Shaping a minibinder against argininosuccinate lyase

A phenylalanine sat on a strand of the target, offering a nonpolar surface in a site rich in aspartates. The target was argininosuccinate lyase from Tsuneonella, possibly a single domain of it, and its partner was an 88-residue minibinder. All structures and outcomes described here were predicted by computation, and none was measured.

Target sequence: MRAKLACAPLALALITTPAMAEDWDFVLTNDTGKTVTQVELTPTGQAKWAAQRTEEGVPSEVKNGNDWTVHFDKAEGTCDYDVRLTFADKSTAVWTGLNVCDNAFAEFSYRNGNPVIVVDDD

Starting binder: ETTYDVVVRARDAAGRVATRRLTITTDADEIELSPEAVLAAVGLRPEDRSDPYRVTAAFRAPGRPQRVLEQTVEGDVLRARVDADPRR

A model of the two together, with the target as the first chain:
Amino acid sequence: MRAKLACAPLALALITTPAMAEDWDFVLTNDTGKTVTQVELTPTGQAKWAAQRTEEGVPSEVKNGNDWTVHFDKAEGTCDYDVRLTFADKSTAVWTGLNVCDNAFAEFSYRNGNPVIVVDDD
Amino acid sequence: ETTYDVVVRARDAAGRVATRRLTITTDADEIELSPEAVLAAVGLRPEDRSDPYRVTAAFRAPGRPQRVLEQTVEGDVLRARVDADPRR
Repeated sequence: MRAKLACAPLALALITTPAMAEDWDFVLTNDTGKTVTQVELTPTGQAKWAAQRTEEGVPSEVKNGNDWTVHFDKAEGTCDYDVRLTFADKSTAVWTGLNVCDNAFAEFSYRNGNPVIVVDDD
Repeated sequence: ETTYDVVVRARDAAGRVATRRLTITTDADEIELSPEAVLAAVGLRPEDRSDPYRVTAAFRAPGRPQRVLEQTVEGDVLRARVDADPRR
């Protein structure tokens, strides 16, 4: 039985976008050994996971060795994000401590089984 | 006039990737990257090309949102937009 709740009264109009979000981009390189099917972000420590924005032409998956641009609504004044990846096998993993203000390219991988982010070379 | 720190990455059809940094100063809202500048920045020589290229450019400037633009390039022409108004 599908729930046929017309949740219209949720007054989702209450969720008028806060003026404090910024359209922000970075490039994720998938070096995890698995195919990524979803990217979610939260300010570090907040556990408020939100999916990246989907845009026309963005692939539905990122195979190992490939990258894609992550588009998301960055909270004003917040630079440290945790990133949760969902893989084609339905598992998830979290990478922590990405400074999206200082880094445009981030490679997500494992070192000895531990999540590791490698950011821009200068 | 705004000075952008730009990181360009190019991936050819064979999957080879090159990344380089450059600086662009402009008062325009759209930047056109010349083919010569892109190829030189990423170290891809014409004789080594495996068209098409996928070019990814990240644009950073103080006080502006970080933007990433991607284009698939066939041949030598690239265009990138840095229309950087915060969109929210």

Initially, binder Val7, Arg9 and Thr56 lay against that phenylalanine, target Phe105. Binder Gln66 and Val68 made backbone hydrogen bonds to target Asp25, while binder Arg9, Arg11 and Arg54 formed salt bridges with target Asp67. Each variant was made by mutating the best binder so far, called the parent.

The first variant combined Arg54Lys and Arg60Asn on strand 3. Arg54 had paired with target Asp67, and Arg60 had hydrogen-bonded to the backbone of target Asp102. The variant ranked lower and could not be placed reliably on the target. Asparagine may have been too short to replace Arg60, although the two mutations were not separated.

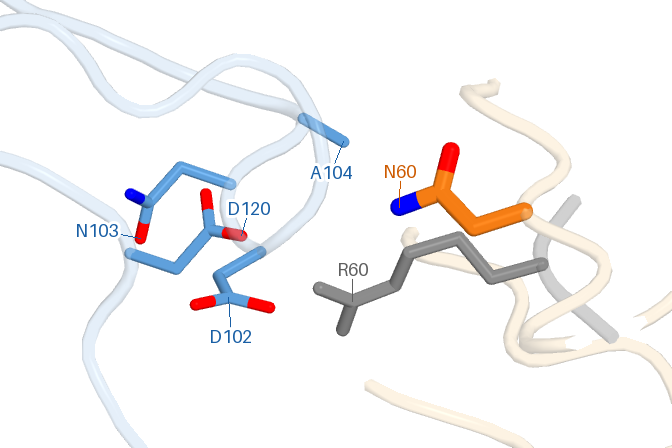
Arg60Asn laid onto the parent's pose, with the old side chain gray, the new one orange, and target Asp102, Asn103, Ala104 and Asp120 blue. These views use one predicted model apiece and draw its polar contacts as dashes; some don't hold up in repeat predictions, and the text doesn't count them.

Arg49Leu and Arg88Gln changed two loop residues. Arg49 had no lasting contact, while Arg88 lay near the like charge of target Arg53. This variant ranked higher and became the parent. Neither new residue engaged the target, but the binder shifted and its Arg54 gained a hydrogen bond to the backbone of target Asp67. Relief of charge repulsion was a plausible contributor.

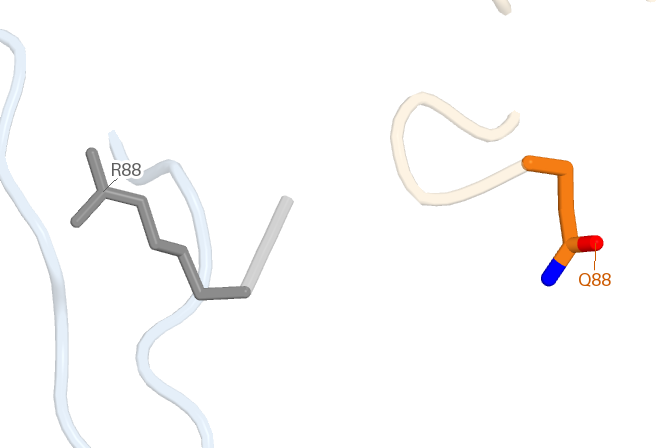
Arg88Gln, with the old binder laid onto the new pose and no target residue close enough to draw.

Arg54Lys, at the contact with target Asp67, was next paired with Asp85Pro, at a loop position free of the target. The pair was predicted to boost binding, and both were carried forward. Lys54 kept the salt bridge and backbone hydrogen bond in a shifted pose, so the contacts did not explain the gain. Lysine's acceptance here suggested that Arg60Asn had caused the earlier loss.

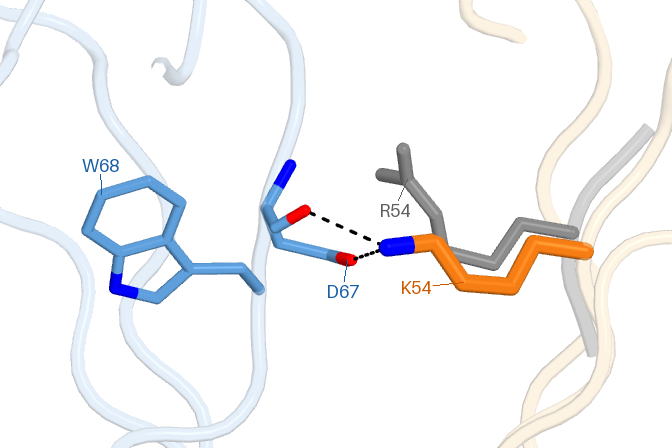
Arg54Lys beside target Asp67 and Trp68, with the old binder laid onto the new pose.

Lys54Trp and Val68His replaced that lysine and a strand 4 valine nestled among target Asp25, Phe26, Val27 and Thr69. The variant ranked far worse, with no dependable pose. Either ring might have been too bulky, and tryptophan also removed a charge that complemented target Asp67.

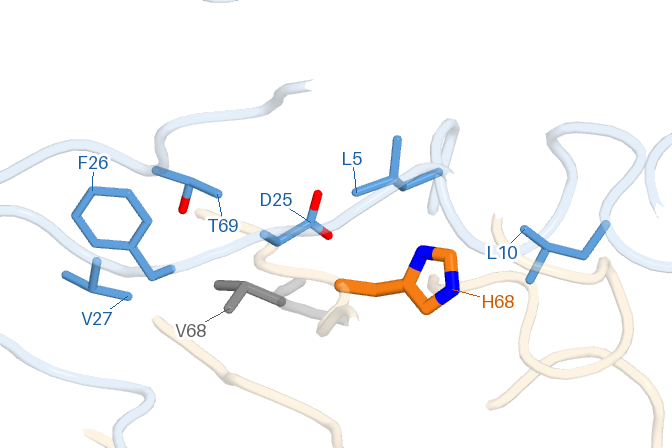
Val68His laid onto the parent's pose, near target Asp25, Phe26, Val27 and Thr69.

In Arg11Tyr with Gln71Lys, only Arg11 had held steady contacts, with target Asp67 and the backbone of target Gly65. These mutations were predicted to diminish binding. The binder moved and Tyr11 merely grazed target Gly65 and Asn66, suggesting that a neutral ring was a poor substitute for the salt bridge.

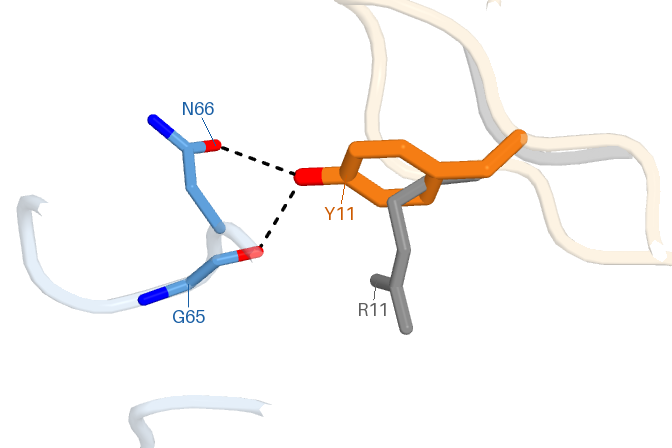
Arg11Tyr near target Gly65 and Asn66, with the old binder laid onto the new pose.

Ser50Pro, Thr56Tyr and Val82Pro came together. Thr56 had rested on target Phe105, whereas the two loop residues lacked steady partners. The variant ranked better and became the parent. Tyr56 spanned target Val27, Asp67 and Phe105, hydrogen-bonding to the Asp67 side chain and to the target backbone at Asp67 and Trp68. Pro82 met target Glu56, and Pro50 stayed free. A ring tipped with a hydroxyl seemed well suited to this partly nonpolar, partly polar patch, though the prolines may have shared the credit.

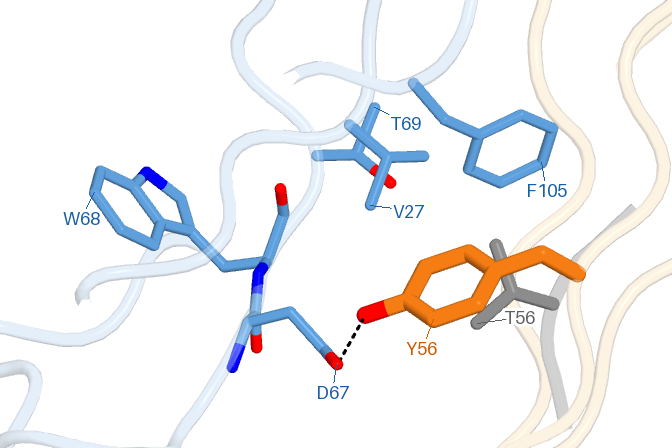
Thr56Tyr among target Val27, Asp67, Trp68, Thr69 and Phe105.

Ala58Val altered a contact with target Phe105, and Arg81Tyr replaced a residue that now paired with target Asp25 and leaned on Thr69. The result ranked lower. Val58 reached target Ala104 as well as Phe105, but Tyr81 held nothing. The lost salt bridge may have outweighed the added packing.

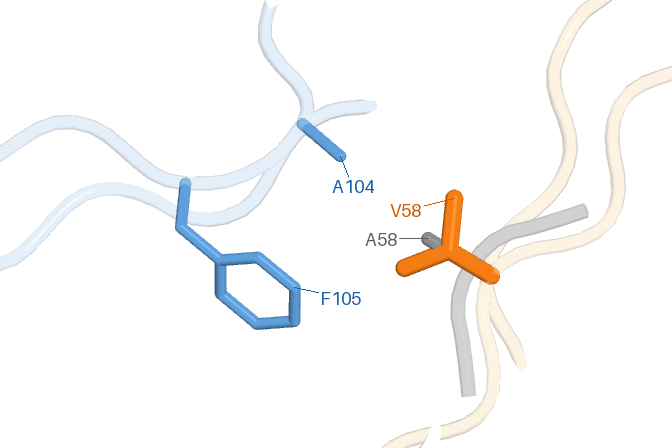
Ala58Val beside target Ala104 and Phe105.

Arg21His and Tyr56Val changed a residue that skimmed target Asp122 and the tyrosine between target Phe105 and Asp67. Predicted binding diminished sharply. In a shifted pose, His21 rested against Asp122, while Val56 retained only Phe105. Like the original threonine, valine was probably too short to span the patch.

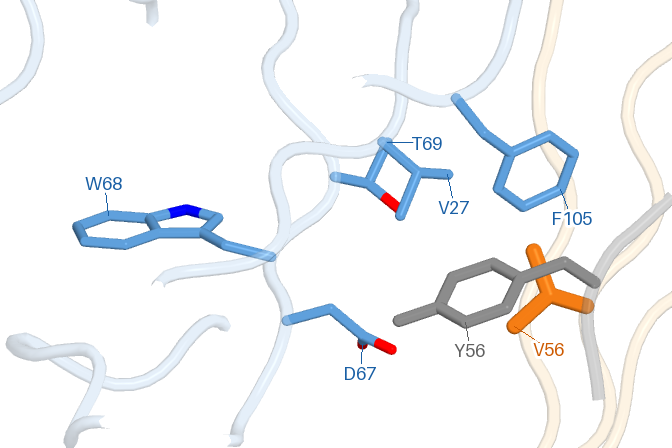
Tyr56Val with target Val27, Asp67, Trp68, Thr69 and Phe105.

Val68His was then combined with Arg81Lys, both at positions touching target Asp25 and Thr69. This variant ranked far lower. Neither replacement kept a steady contact, and the binder shifted. Histidine probably fitted poorly where valine had allowed the backbone to approach Asp25, although losing Arg81 could also have mattered.

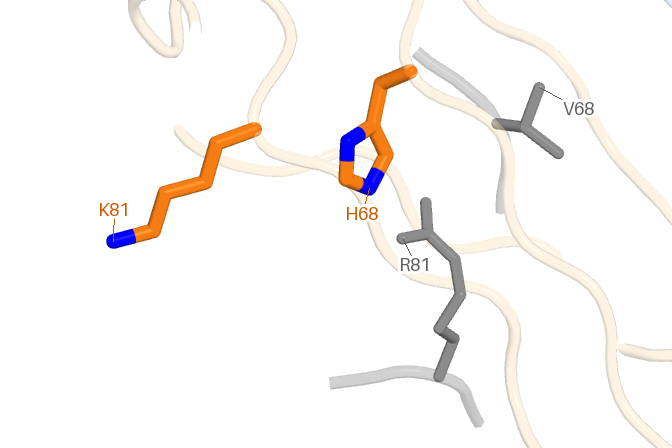
Val68His and Arg81Lys, with the old binder laid onto the new pose and no target residue within drawing range.

Lys54Arg and Arg64Ala replaced a lysine that now bonded only to the backbone of target Asp67 and an arginine that brushed target Trp24. The pair ranked worse. Arg54 kept the hydrogen bond and added a salt bridge, and Ala64 still brushed Trp24, but the pose shifted and binder Pro82 left target Glu56. These mixed changes offered no clear explanation.

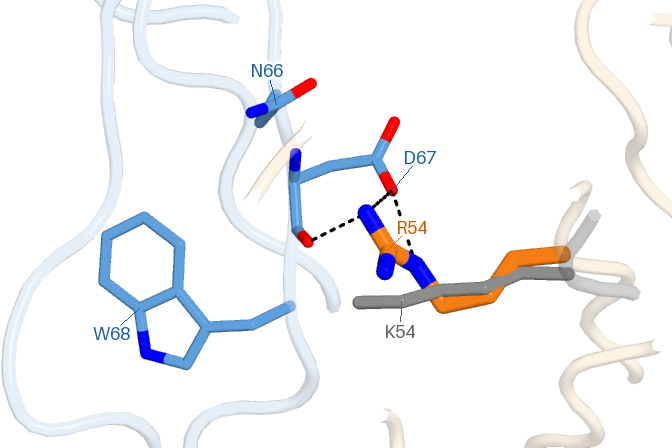
Lys54Arg beside target Asn66, Asp67 and Trp68.

Another variant joined Lys54Arg, facing target Asp67, to Glu70Pro and Val73Pro in strand 4. Glu70 had hydrogen-bonded to both backbone and side chain of target Thr69, while Val73 had no stable partner. It ranked far worse. Arg54 paired with Asp67 and Pro73 met target Pro59, but Pro70 scarcely reached Thr69. Proline lacks an amide hydrogen, and two in one strand probably disturbed its bonding.

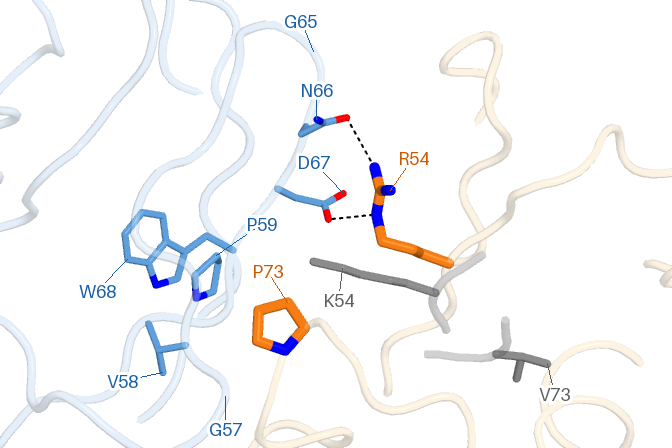
Lys54Arg and Val73Pro, with target residues including Pro59, Asp67 and Trp68.

Pro46Val changed a loop residue free of the target, and Glu70Arg reversed the charge beside target Thr69. Together they were predicted to diminish binding greatly. Neither new residue made a lasting contact, and binder Arg81 and Pro82 lost their packing. The missing hydrogen bonds to Thr69 were the likeliest cause.

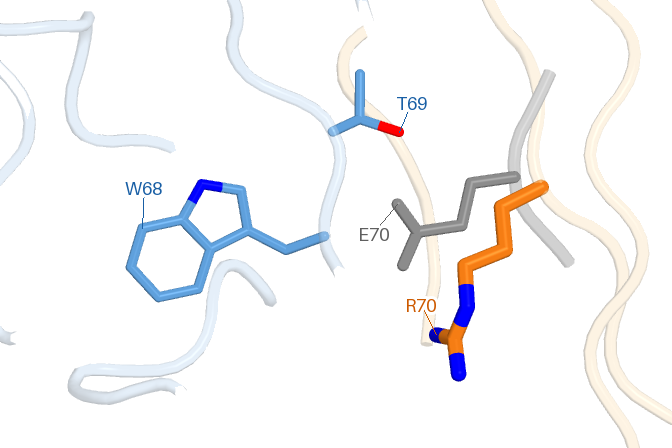
Glu70Arg near target Trp68 and Thr69.

Val7Met and Glu70Gln altered contacts with target Phe105 and Thr69, respectively. The variant ranked lower. Met7 still lay on Phe105 in a shifted pose, while Gln70 bonded to the Thr69 side chain but not its backbone. Glutamine thus appeared to replace glutamate only in part.

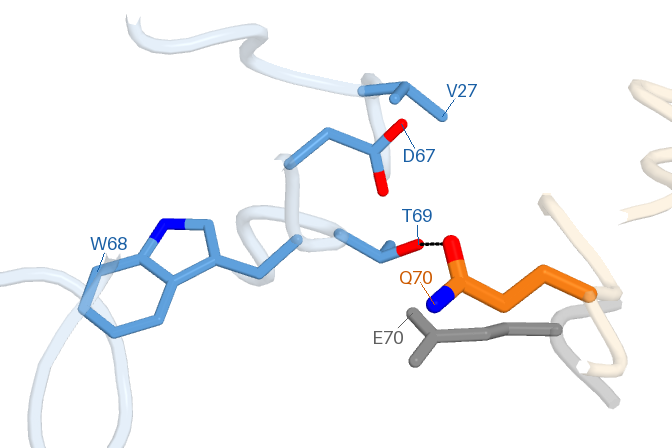
Glu70Gln with target Val27, Asp67, Trp68 and Thr69.

Arg20Trp and Val68Glu replaced an arginine at the fringe of target Asp122 and the valine against target Asp25, Val27 and Thr69. This combination ranked far lower, and its placement was uncertain. A carboxylate beside Asp25 would probably have been repelled, though the tryptophan's effect was not isolated.

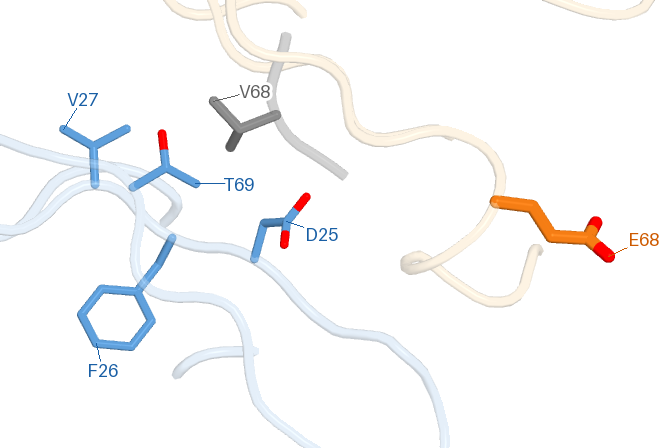
Val68Glu laid onto the parent's pose, near target Asp25, Phe26, Val27 and Thr69.

Thr19Lys, Lys54Asn and Arg81Tyr affected three regions. Thr19 had touched target Asp120 and Asp122, Lys54 the backbone of target Asp67, and Arg81 target Asp25 and Thr69. The variant ranked far worse. Lys19 formed salt bridges with both its aspartates, but Asn54 and Tyr81 were disengaged. New ion pairs at the target's tail apparently could not repay those losses.

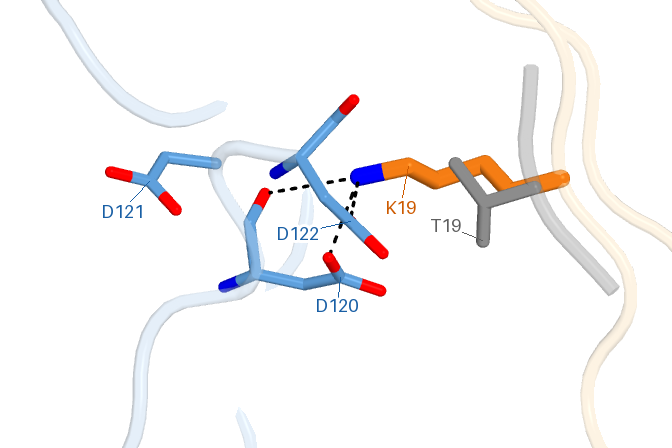
Thr19Lys beside target Asp120, Asp121 and Asp122.

Lys54Ser, again facing target Asp67, accompanied Gln66Asn and Arg67Gln. Gln66 had lain on target Trp24 and Ala104 and bonded to the target backbone at Asp25, Val100 and Asn103; binder Arg67 had paired with target Asp25. Predicted binding diminished steeply. Ser54 lost contact, Asn66 gave up Ala104 and traded Asn103 for target Cys101, and Gln67 only grazed Asp25. Shorter reach and lost positive charge probably both contributed.

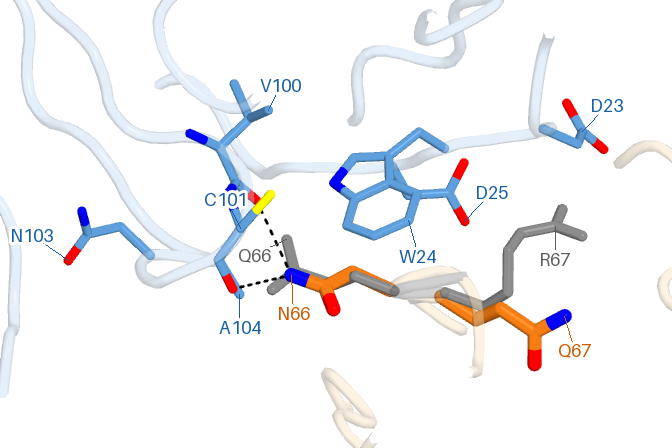
Gln66Asn and Arg67Gln, with target residues including Trp24, Asp25, Val100, Cys101 and Asn103.

Glu70Val replaced the partner of target Thr69, while Gln88Arg restored arginine at the binder's unengaged end. The pair ranked far lower. Val70 hardly touched Thr69, and Arg88 only skimmed target Glu55 and Glu56. Valine's nonpolar side chain presumably could not stand in for glutamate's hydrogen bonding.

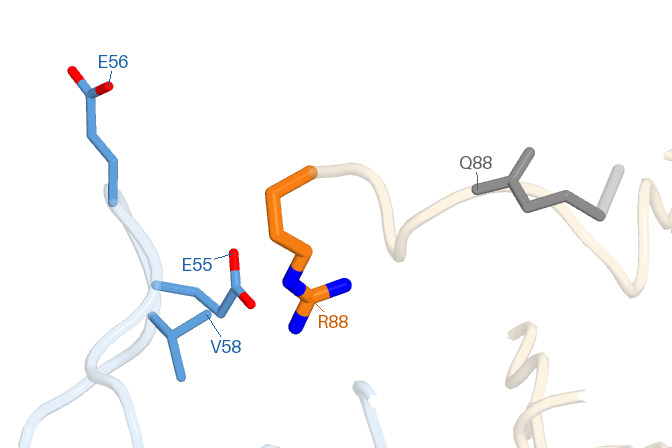
Gln88Arg near target Glu55, Glu56 and Val58, with the old binder laid onto the new pose.

Lys54Arg, Glu70Gln and Pro82Val changed the partners of target Asp67, Thr69 and Glu56, respectively. This variant ranked worse. Arg54 exchanged the backbone hydrogen bond for a salt bridge, Gln70 held only the threonine side chain, and Val82 made no steady contact. The lost bonds to the target backbone may have been responsible.

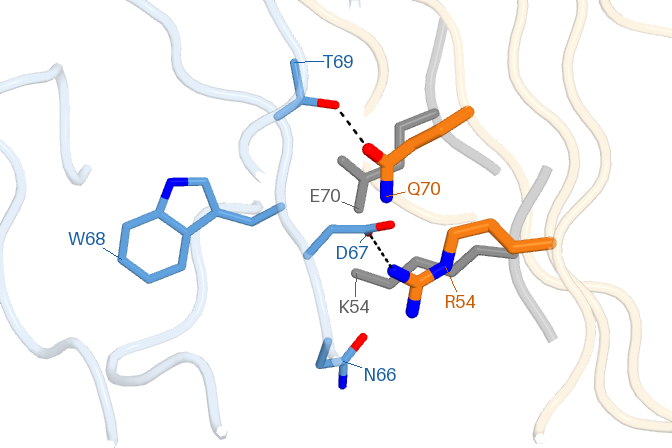
Lys54Arg and Glu70Gln beside target Asn66, Asp67, Trp68 and Thr69.

Arg11Glu and Arg67Phe replaced the arginines paired with target Asp67 and Asp25, respectively. They were predicted to diminish binding. Glu11 set a negative charge near Asp67, and Phe67 barely met Asp25, consistent with a preference for positive partners at both aspartates.

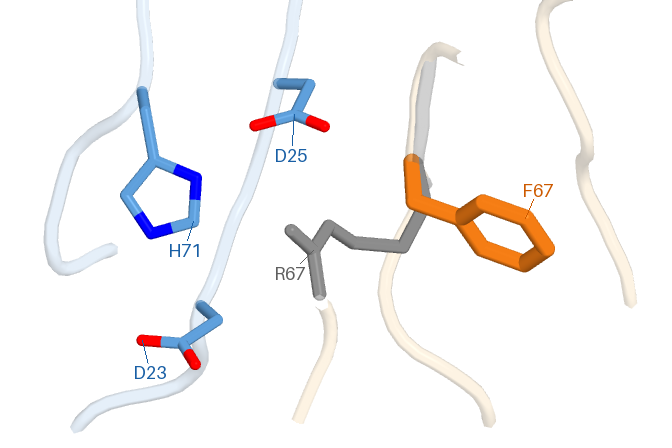
Arg67Phe near target Asp23, Asp25 and His71.

The best design overall was therefore the sixth variant, which ranked far higher than the start and had a confidently predicted interface. It carried Arg49Leu, Ser50Pro, Arg54Lys, Thr56Tyr, Val82Pro, Asp85Pro and Arg88Gln.

Final binder: ETTYDVVVRARDAAGRVATRRLTITTDADEIELSPEAVLAAVGLRPEDLPDPYKVYAAFRAPGRPQRVLEQTVEGDVLRARPDAPPRQ

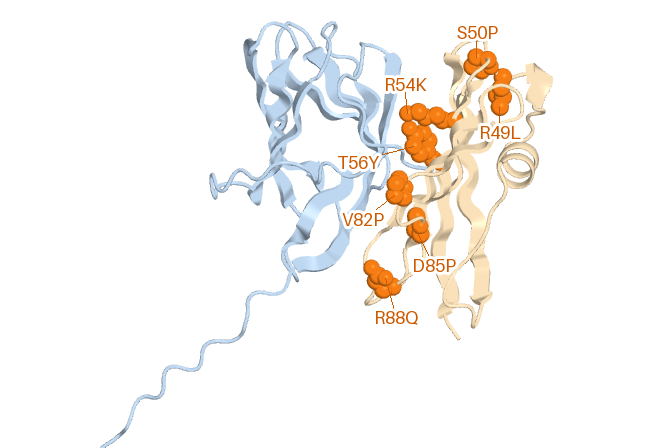
The final complex, with the target pale blue, the binder pale orange and the side chains that differ from the start as orange spheres.

The predictions favored a binder whose strands 3 and 4 combined close packing with hydrogen bonds to the target backbone. That meant tyrosine at binder position 56 to span target Val27, Asp67 and Phe105, a compact valine at 68 beside target Asp25, and glutamate at 70 for target Thr69. Around them, the favored binder kept Gln66 against target Trp24, Arg60 at the backbone of target Asp102, Arg11 and Lys54 facing target Asp67, and Arg67 and Arg81 facing target Asp25. Although mutations always came in groups, the predictions argued against short side chains at binder positions 54 and 56, bulky or charged ones at 68, prolines within strand 4, and new salt bridges gained at the expense of these central contacts.